User: What surface of the target does this antibody Fv cover? The target is a DUF2508 domain-containing protein from Eubacteriales.

Target sequence: MLKKLLNRPTGYETRAISFRREYAELTDRLETIRTNFDNVSDESVIDALIYEENAVLCRLSALYRKARESGIRLEFPDEFSIK

Starting Fv: VH: QVQLQESGPGLVKPSETLSLTCTVSGGSIRAGHAAWGWIRQPPGKGLEWIGSIYASGSTYYNPSLKSRVTISVDTSKNQFSLKMNSMTAADTAVYYCARGQPFVGMIDPDGQLLYFDYWGQGTLVTVSS VL: QSALTQPPSVSGAPGQRVAISCTGSSANIGGGNAVHWYQQLPRTAPKLLIYGSSRRFSGVPDRFSGSQSGTSASLVITGLQPEDEADYFCQSYDSSLSAEVFGTGTKVTVL

Co-folded model of the target and the binder:
């Protein structure tokens, strides 16, 4: 019982896992948007991709700020931070 | 697929101005939030970022070179250019143009971490007396 | 005096693992900036391998991997191949220099 309580993730560890998951999701989305730029010529679709890219960049900026304030590094491999 | 090609003279006399142009094909300079960059490499040495320009005309320069560098963009020709004044032998290098993609994670709110996903083949510029 | 320092060279036999360090400071990697990695084959332009410290660029084999810890980053090549013989550069943004900065470069030799 006590050993299980002592092994529970801290508030820091929970935030780090959550931040790193969001970082991976946003970075995956950014890569997809940028690949789509290279494959699209329709002006309306290009305009939509520009707005999507900016939204993702803004969310990444906010995530970095929150992680820095919490002392969390987002660029770690997932070998010890998975869920 | 986006391709970049440098053009300009390969030989520049000391104290003269280097002028290079990068022509972008297979994509538009206006597409996305790319920063179009110039990077140089002295023979046998490392890479030095010179500066970058956005389609908007906004420019960012390496402060160590800023006093003698001008980068410009012509979106109608799908080109961007480098001018570097007062060339010396220390400026002999291969000059690359590259597409920089903004990457978030910056400490400095006035700067932008880029990754350079496509590069030109480079052009050797020799400064000789 | 370089913002990002790398070992001048590393070597390995085919099939082995090599690691390349990139050591920065609080003004760059230590401040939370990601690290990007480039491969430069002889007499060619650099080619993006890894961006965002750990993400492989399109077409890059999965034997290339990247990581970051503290003020340092690492590029690892497993299953080393003869075609991996090249120069490798890390890159980040340095707030004290207000510049994109590249590492000093590492020559990988395949024995």
């Amino acid at each position: 019982m006590l050993k299980k309580l002592l092994n529970r993730p801290t508030g820091y560890e929970t935030r780090a896992i959550s931040f790193r998951r969001e970082y991976a999701e946003l970075t995956d989305r950014l890569e997809t948007i940028r690949t789509n730029f290279d494959n699209v010529s329709d002006e309306s679709v290009i305009d939509a991709l520009i707005y999507e890219e900016n939204a993702v960049l803004c969310r990444l900026s906010a995530l970095y700020r929150k992680a820095r304030e919490s002392g969390i590094r987002l660029e770690f491999p997932d070998e010890f931070s998975i869920k | 697929q986006v391709q970049l090609q440098e053009s300009g003279p390969g030989l520049v006399k000391p104290s003269e101005t280097l002028s290079l142009t990068c022509t972008v094909s297979g994509g538009s300079i206006r597409a996305g939030h790319a920063a179009w960059g110039w990077i140089r490499q002295p023979p046998g040495k490392g890479l030095e970022w010179i500066g970058s320009i956005y389609a908007s005309g906004s420019t960012y320069y390496n402060p160590s070179l800023k006093s003698r560098v001008t980068i410009s963009v012509d979106t109608s020709k799908n080109q961007f250019s480098l001018k570097m004044n007062s060339m010396t032998a220390a400026d002999t290098a291969v000059y690359y143009c590259a597409r920089g993609q903004p990457f978030v994670g910056m400490i400095d709110p006035d700067g932008q971490l880029l990754y350079f996903d496509y590069w030109g083949q480079g052009t050797l510029v020799t400064v000789s007396s | 005096q370089s913002a990002l320092t790398q070992p001048p060279s590393v070597s390995g036999a085919p099939g082995q693992r090599v690691a390349i360090s990139c050591t920065g400071s609080s003004a760059n990697i230590g401040g939370g900036n990601a690290v990007h990695w480039y491969q430069q084959l002889p007499r060619t332009a650099p080619k993006l391998l890894i961006y965002g410290s750990s993400r492989r660029f399109s077409g890059v084999p999965d034997r290339f991997s990247g990581s970051q810890s503290g003020t340092s980053a690492s590029l690892v090549i497993t299953g080393l191949q003869p075609e991996d013989e090249a120069d490798y550069f890390c890159q980040s943004y340095d707030s004290s220099l207000s510049a994109e900065v590249f590492g000093t470069g590492t020559k990988v030799t395949v024995l």

Model: It covers a mostly helical face. One stretch, from target Y23 to D38, mixes exposed acids with R34 and F37. Another, from target I50 to S61, offers aliphatic and polar side chains. The heavy chain reaches both, while the light chain meets target T27, D28, E31 and the loop residue E75.

The structures are models, and every effect on binding comes from a calculation on the interface rather than from an experiment. Numbering runs sequentially along each chain, not by an antibody scheme. The template is the best design so far, beginning with your Fv.

User: What does light-chain I29L+A34V do?

Model: The pair is predicted to be harmless but brings no gain, so the template stays. In CDR-L1, L29 just reaches target R73, where isoleucine had no steady contact. V34 rests against target E75, whereas alanine only brushed E75 and Y64. These modest additions at the rim seem to matter little.

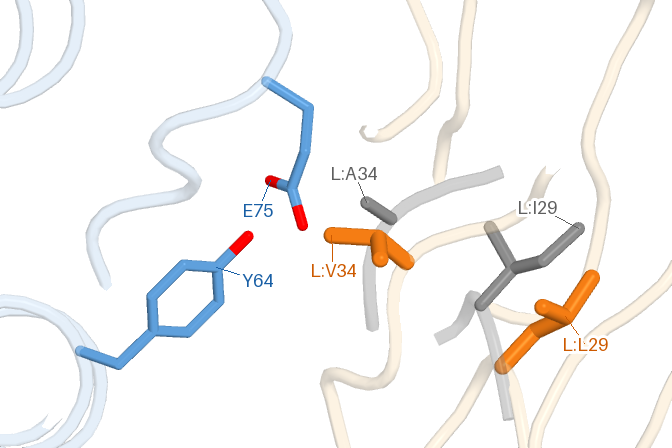
Light-chain I29L+A34V is shown near target Y64 and E75, with old side chains gray, new ones orange and target residues blue. Here and below, any dashes link polar atoms that lie close in one sampled model; the text follows the consensus of the predictions, so the two can differ.

User: And heavy-chain H33G+I107R?

Model: This mutant is a poorer predicted binder and is set aside. H33, in CDR-H1, lies against target I50, E53 and N54 and hydrogen bonds to E53 through both side chain and backbone. Glycine keeps only the backbone bond. In CDR-H3, R107 adds just a glancing contact with target S61. The missing side chain at 33 is a plausible cause, though the two changes are not separated.

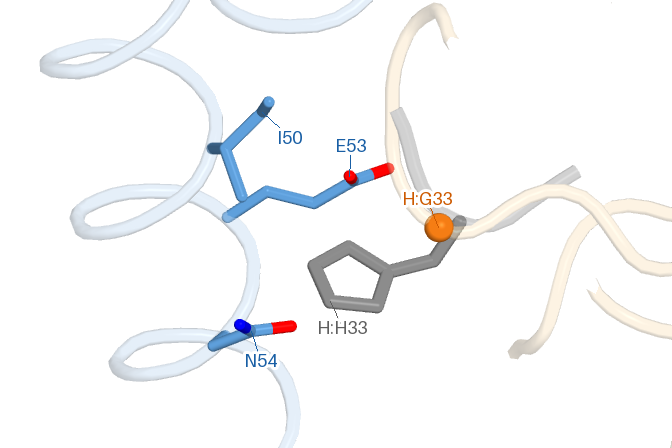
Heavy-chain H33G is shown with target I50, E53 and N54.

User: What about heavy-chain H33N alone?

Model: Predicted affinity is about the same, and the template keeps histidine. Asparagine gives up the contact with target I50 but preserves the hydrogen bonds to E53 and adds one to N54. An amide can both donate and accept, which suggests why it can stand in for the ring here.

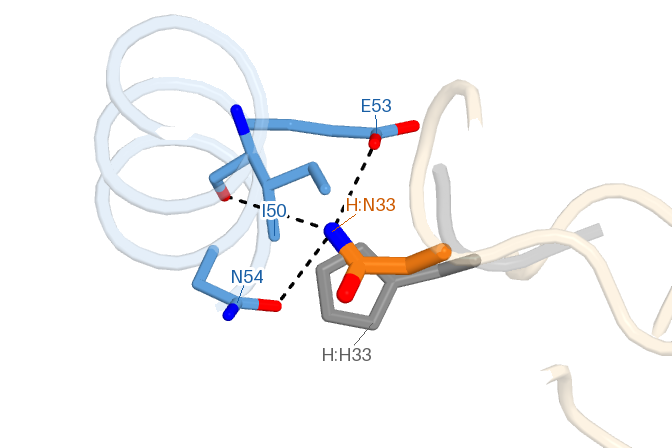
Heavy-chain H33N is shown with target I50, E53 and N54.

User: How does heavy-chain I107F + light-chain Y51W fare?

Model: It is expected to enhance affinity and becomes the template. Light-chain Y51, a framework residue beside CDR-L2, touched target E31 and hydrogen bonded to it. Tryptophan gives up that bond but spreads across target T27, L30 and E31. The pose shifts, and heavy-chain F103 also reaches target L30. Heavy-chain F107 only grazes target R68, so better burial around L30 is the likelier explanation, although neither change is tested alone.

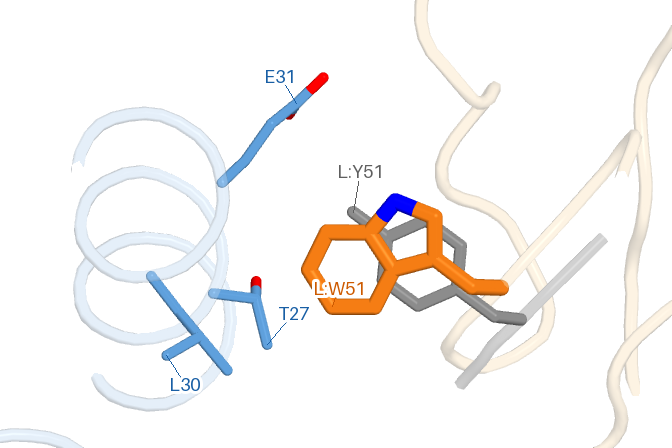
Light-chain Y51W is shown with target T27, L30 and E31.

User: What happens with heavy-chain Y115Q?

Model: It is expected to hurt badly, so tyrosine stays. Y115, in CDR-H3, hydrogen bonds to target R34. Glutamine makes no steady contact, and the pose moves. Although it is polar, it probably lacks the reach and rigidity that let tyrosine present its hydroxyl to the arginine.

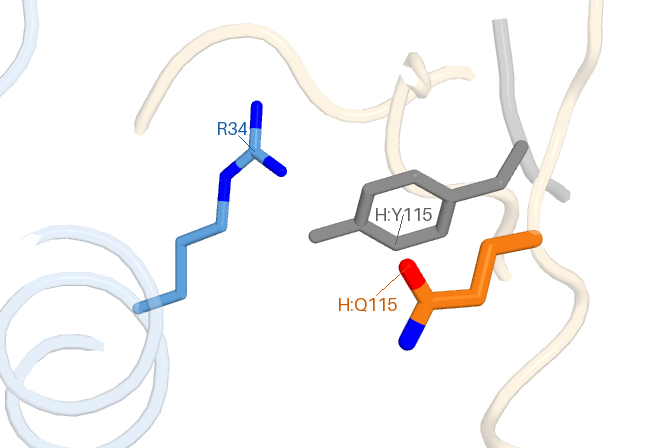
Heavy-chain Y115Q is shown with target R34.

User: And heavy-chain R99Q + light-chain R55F?

Model: A large reduction in affinity is predicted, and the pair is dropped. In the template, light-chain R55 in CDR-L2 forms salt bridges with target D28 and E31 and hydrogen bonds to T27. Heavy-chain R99 sits at the edge of contact with target D38. The mutant has no reliable modelled pose, so its contacts cannot be read. Removing positive charge opposite these acids is a likely cause, but the blame cannot be divided.

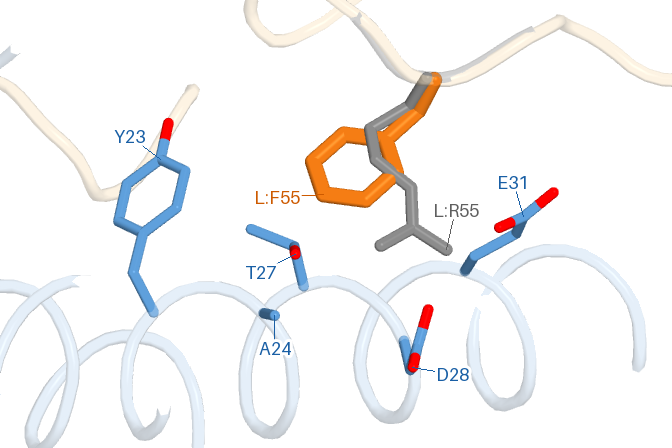
Light-chain R55F, laid onto the template's pose, is shown with target Y23, A24, T27, D28 and E31.

User: What about heavy-chain M106F+P109W?

Model: The predicted effect is neutral, and neither CDR-H3 change is kept. M106 nestles against target Y64, A67 and L74, with a backbone hydrogen bond to R68. F106 instead skims target N54 and L57, while position 109 has no steady contact with either side chain. Light-chain G31 gains a backbone bond to target R68, which may compensate, but the contacts do not fully explain why so little changes.

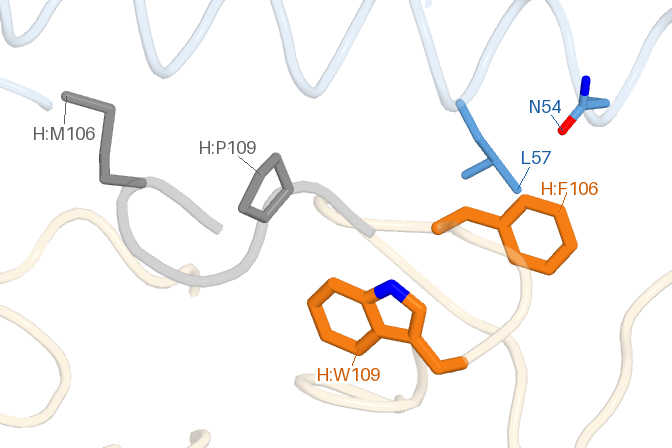
Heavy-chain M106F+P109W is shown with target N54 and L57, with the old binder laid onto the new pose.

User: Does heavy-chain Y118L + light-chain R56N make a difference?

Model: Hardly any is predicted, so the template stands. Heavy-chain 118 loses a faint contact with target D38. Light-chain 56 trades a salt bridge with target E79 for a slight touch on E31, while heavy-chain Q101 gains a hydrogen bond to target R34. The E79 bridge appears dispensable, at least in this combination.

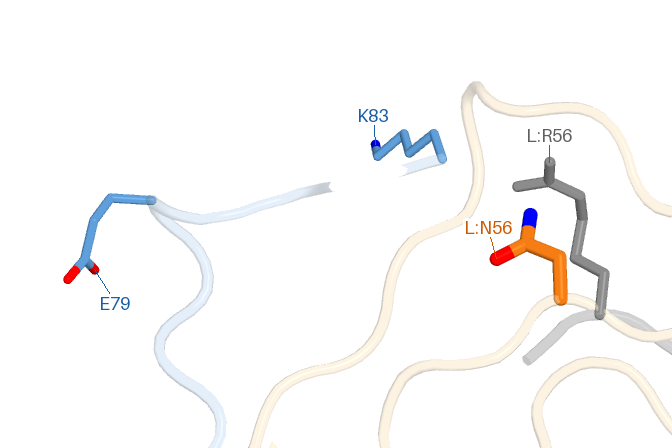
Light-chain R56N is shown with target E79 and K83.

User: How about heavy-chain Q101Y?

Model: This change is predicted to be harmful and is not adopted. Both side chains lie against target R34, but the pose shifts with tyrosine. Heavy-chain R30 gains a salt bridge with target D47, while heavy-chain H33 loses target I50, heavy-chain F103 loses L30 and light-chain W51 loses T27. The bulkier ring seems to unsettle packing elsewhere.

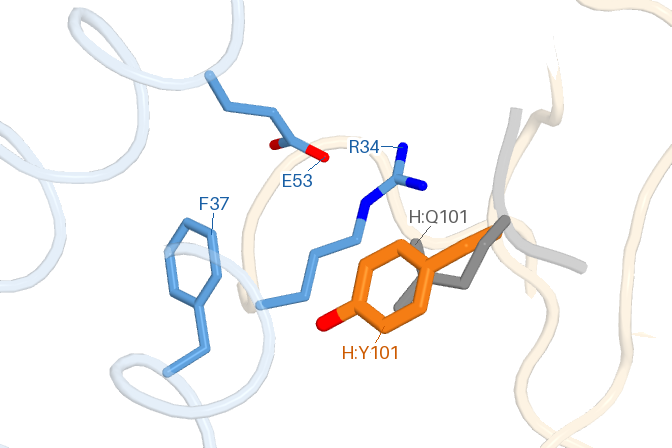
Heavy-chain Q101Y is shown with target R34, F37 and E53.

User: And light-chain S54N?

Model: It is expected to help and joins the template. Serine at this CDR-L2 position hardly reaches target F76, whereas asparagine settles against it. The slightly longer side chain probably fills space beside the aromatic ring while staying polar enough for an exposed site.

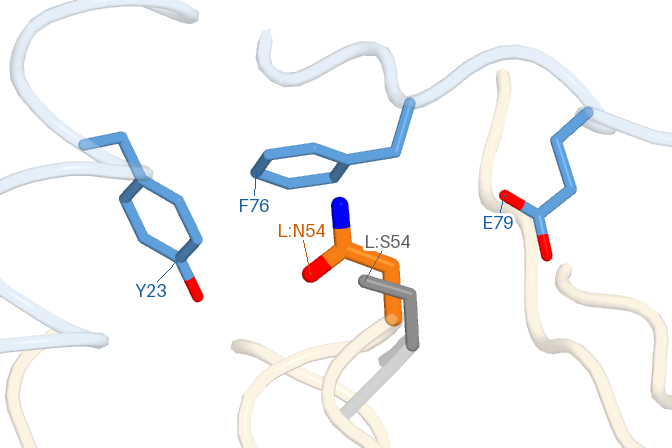
Light-chain S54N is shown with target Y23, F76 and E79.

User: What does heavy-chain G32D do?

Model: It gives a far poorer predicted binder, so glycine is retained. G32 in CDR-H1 lies just within reach of target I50. With aspartate, no trustworthy pose emerges. A carboxylate beside a hydrophobic residue on an acidic helix may be unfavorable, or the loop may need glycine's flexibility.

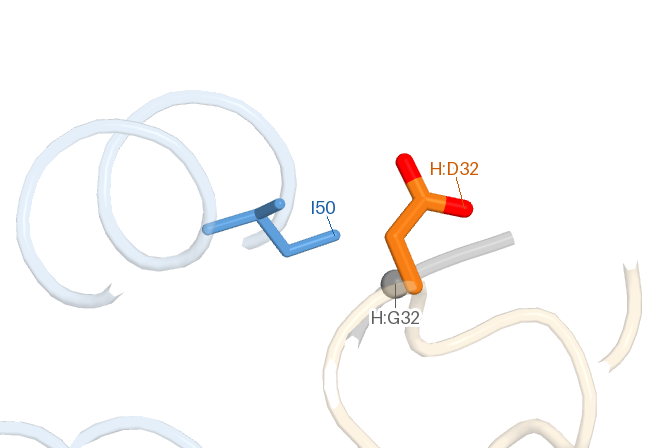
Heavy-chain G32D, laid onto the template's pose, is shown with target I50.

User: What about light-chain G32F?

Model: Affinity is expected to fall, and the template is unchanged. This CDR-L1 glycine lightly touches target Y64 and L74. Phenylalanine makes fuller contact with target R68, G71 and R73, but the pose shifts. Heavy-chain M106 loses its hold on target L74 and its backbone bond to R68, and light-chain S53 leaves target F76. The new contacts apparently fail to repay what is displaced.

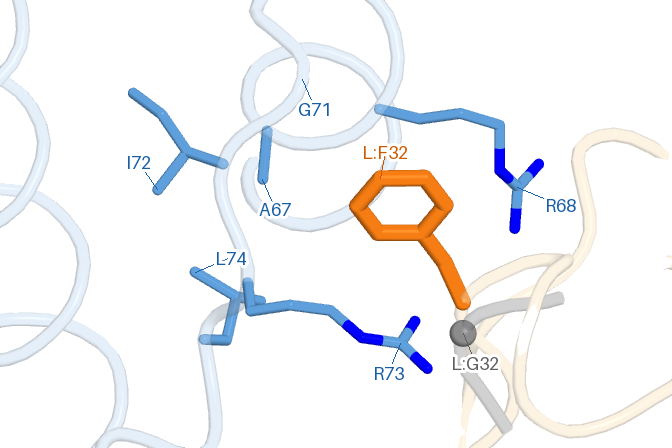
Light-chain G32F is shown with target A67, R68, G71, I72, R73 and L74.

User: How does heavy-chain A31K+H33N fare?

Model: It is a better predicted binder, and both changes enter the template. Alanine only brushed target I50. Lysine lays its aliphatic stem along target I46 and forms a salt bridge with D47. N33 again exchanges histidine's I50 contact for hydrogen bonding to both target E53 and N54. Because H33N alone was neutral on an earlier template, lysine probably supplies the gain, though the two could cooperate.

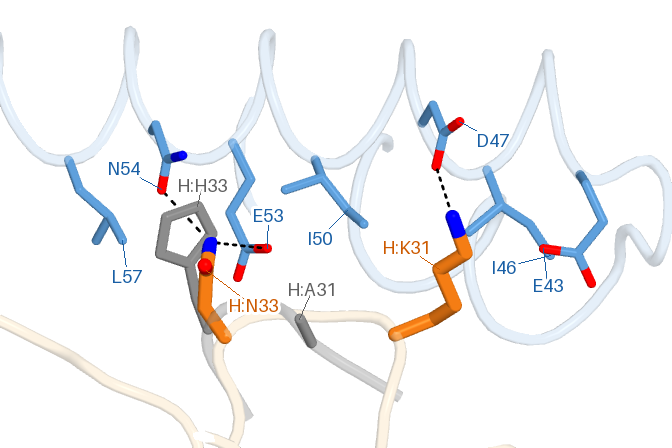
Heavy-chain A31K+H33N is shown with target E43, I46, D47, I50, E53, N54 and L57.

User: And heavy-chain K31Q+V104W?

Model: The pair is predicted to be very harmful and is discarded. Q31 touches target F37 and I46 but loses the D47 salt bridge. V104 fits against target L60, S61 and Y64, whereas tryptophan extends over Y23, L60, L63, Y64 and L74. Meanwhile, heavy-chain M106 loses target A67, L74 and its bond to R68. Lost charge pairing, crowding in CDR-H3 or both could be responsible.

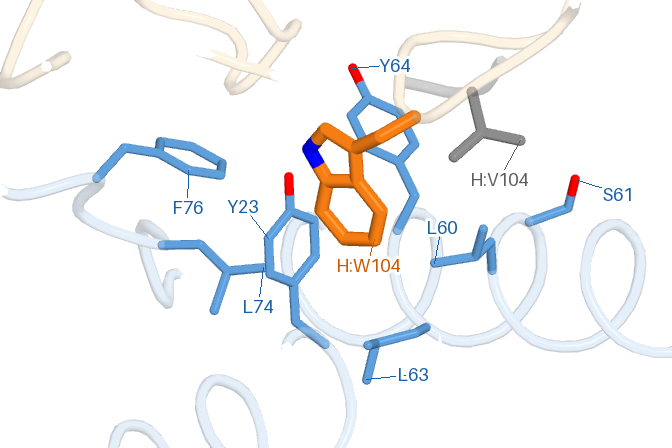
Heavy-chain V104W is shown with target Y23, L60, S61, L63, Y64, L74 and F76.

User: What about heavy-chain D108F+Y115W?

Model: These changes are expected to reduce affinity, so neither is kept. W115 leans on target R34 without tyrosine's hydrogen bond, and position 108 loses its faint touch on target S61. Light-chain contacts also rearrange, with R17 losing a salt bridge to target D78 and S65 leaving E79 and F80. Together with Y115Q, this suggests that the tyrosine's bond matters, although D108F may contribute.

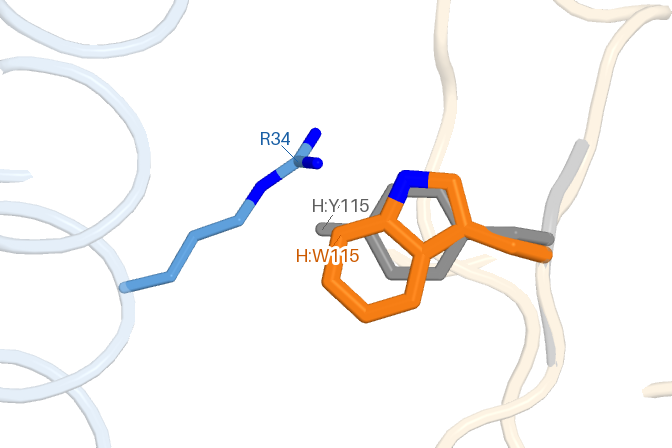
Heavy-chain Y115W is shown with target R34.

User: And heavy-chain R99G+F103Y?

Model: This mutant is expected to hurt greatly, and the template holds. There, R99 forms a salt bridge with target D38, and F103 sits against target Y23, T27 and L30. The mutant cannot be placed with confidence. Glycine removes the charge and may loosen CDR-H3, while tyrosine may push a hydroxyl into a largely nonpolar site. Either could explain the result.

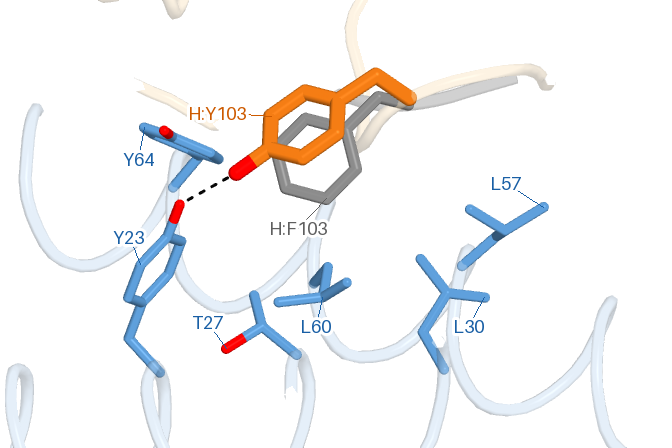
Heavy-chain F103Y, laid onto the template's pose, is shown with target Y23, T27, L30, L57, L60 and Y64.

User: Which design is best overall, and what does this target want from a binder?

Model: The best carries heavy-chain A31K+H33N+I107F and light-chain Y51W+S54N. It is a far better predicted binder than the starting Fv, with a confidently modelled interface.

Final Fv: VH: QVQLQESGPGLVKPSETLSLTCTVSGGSIRKGNAAWGWIRQPPGKGLEWIGSIYASGSTYYNPSLKSRVTISVDTSKNQFSLKMNSMTAADTAVYYCARGQPFVGMFDPDGQLLYFDYWGQGTLVTVSS VL: QSALTQPPSVSGAPGQRVAISCTGSSANIGGGNAVHWYQQLPRTAPKLLIWGSNRRFSGVPDRFSGSQSGTSASLVITGLQPEDEADYFCQSYDSSLSAEVFGTGTKVTVL

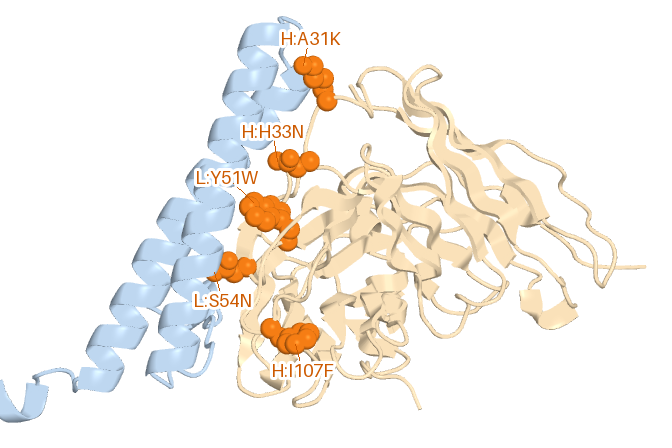
The whole final complex is shown with the target pale blue, the binder pale orange and side chains that differ from the start as orange spheres.

The predictions favor positive charges facing the target's helical acids: heavy-chain K31 at D47, heavy-chain R99 at D38, and light-chain R55 at D28 and E31. They also favor aromatic cover around target T27 and L30, from light-chain W51 and heavy-chain F103, and compact heavy-chain V104 against target L60, S61 and Y64. These preferences are inferred from paired changes.

Single changes support heavy-chain Y115 and Q101 at target R34, histidine or asparagine at heavy-chain 33 for target E53 and N54, and light-chain N54 beside target F76. The light-chain framework also lies along target E75 to F80, though those framework contacts go untested.

The predictions argue against stripping the charges that face the helices, putting an acid at heavy-chain 32, or forcing rings into heavy-chain 101 and light-chain 32, where added bulk shifts the pose and costs established contacts.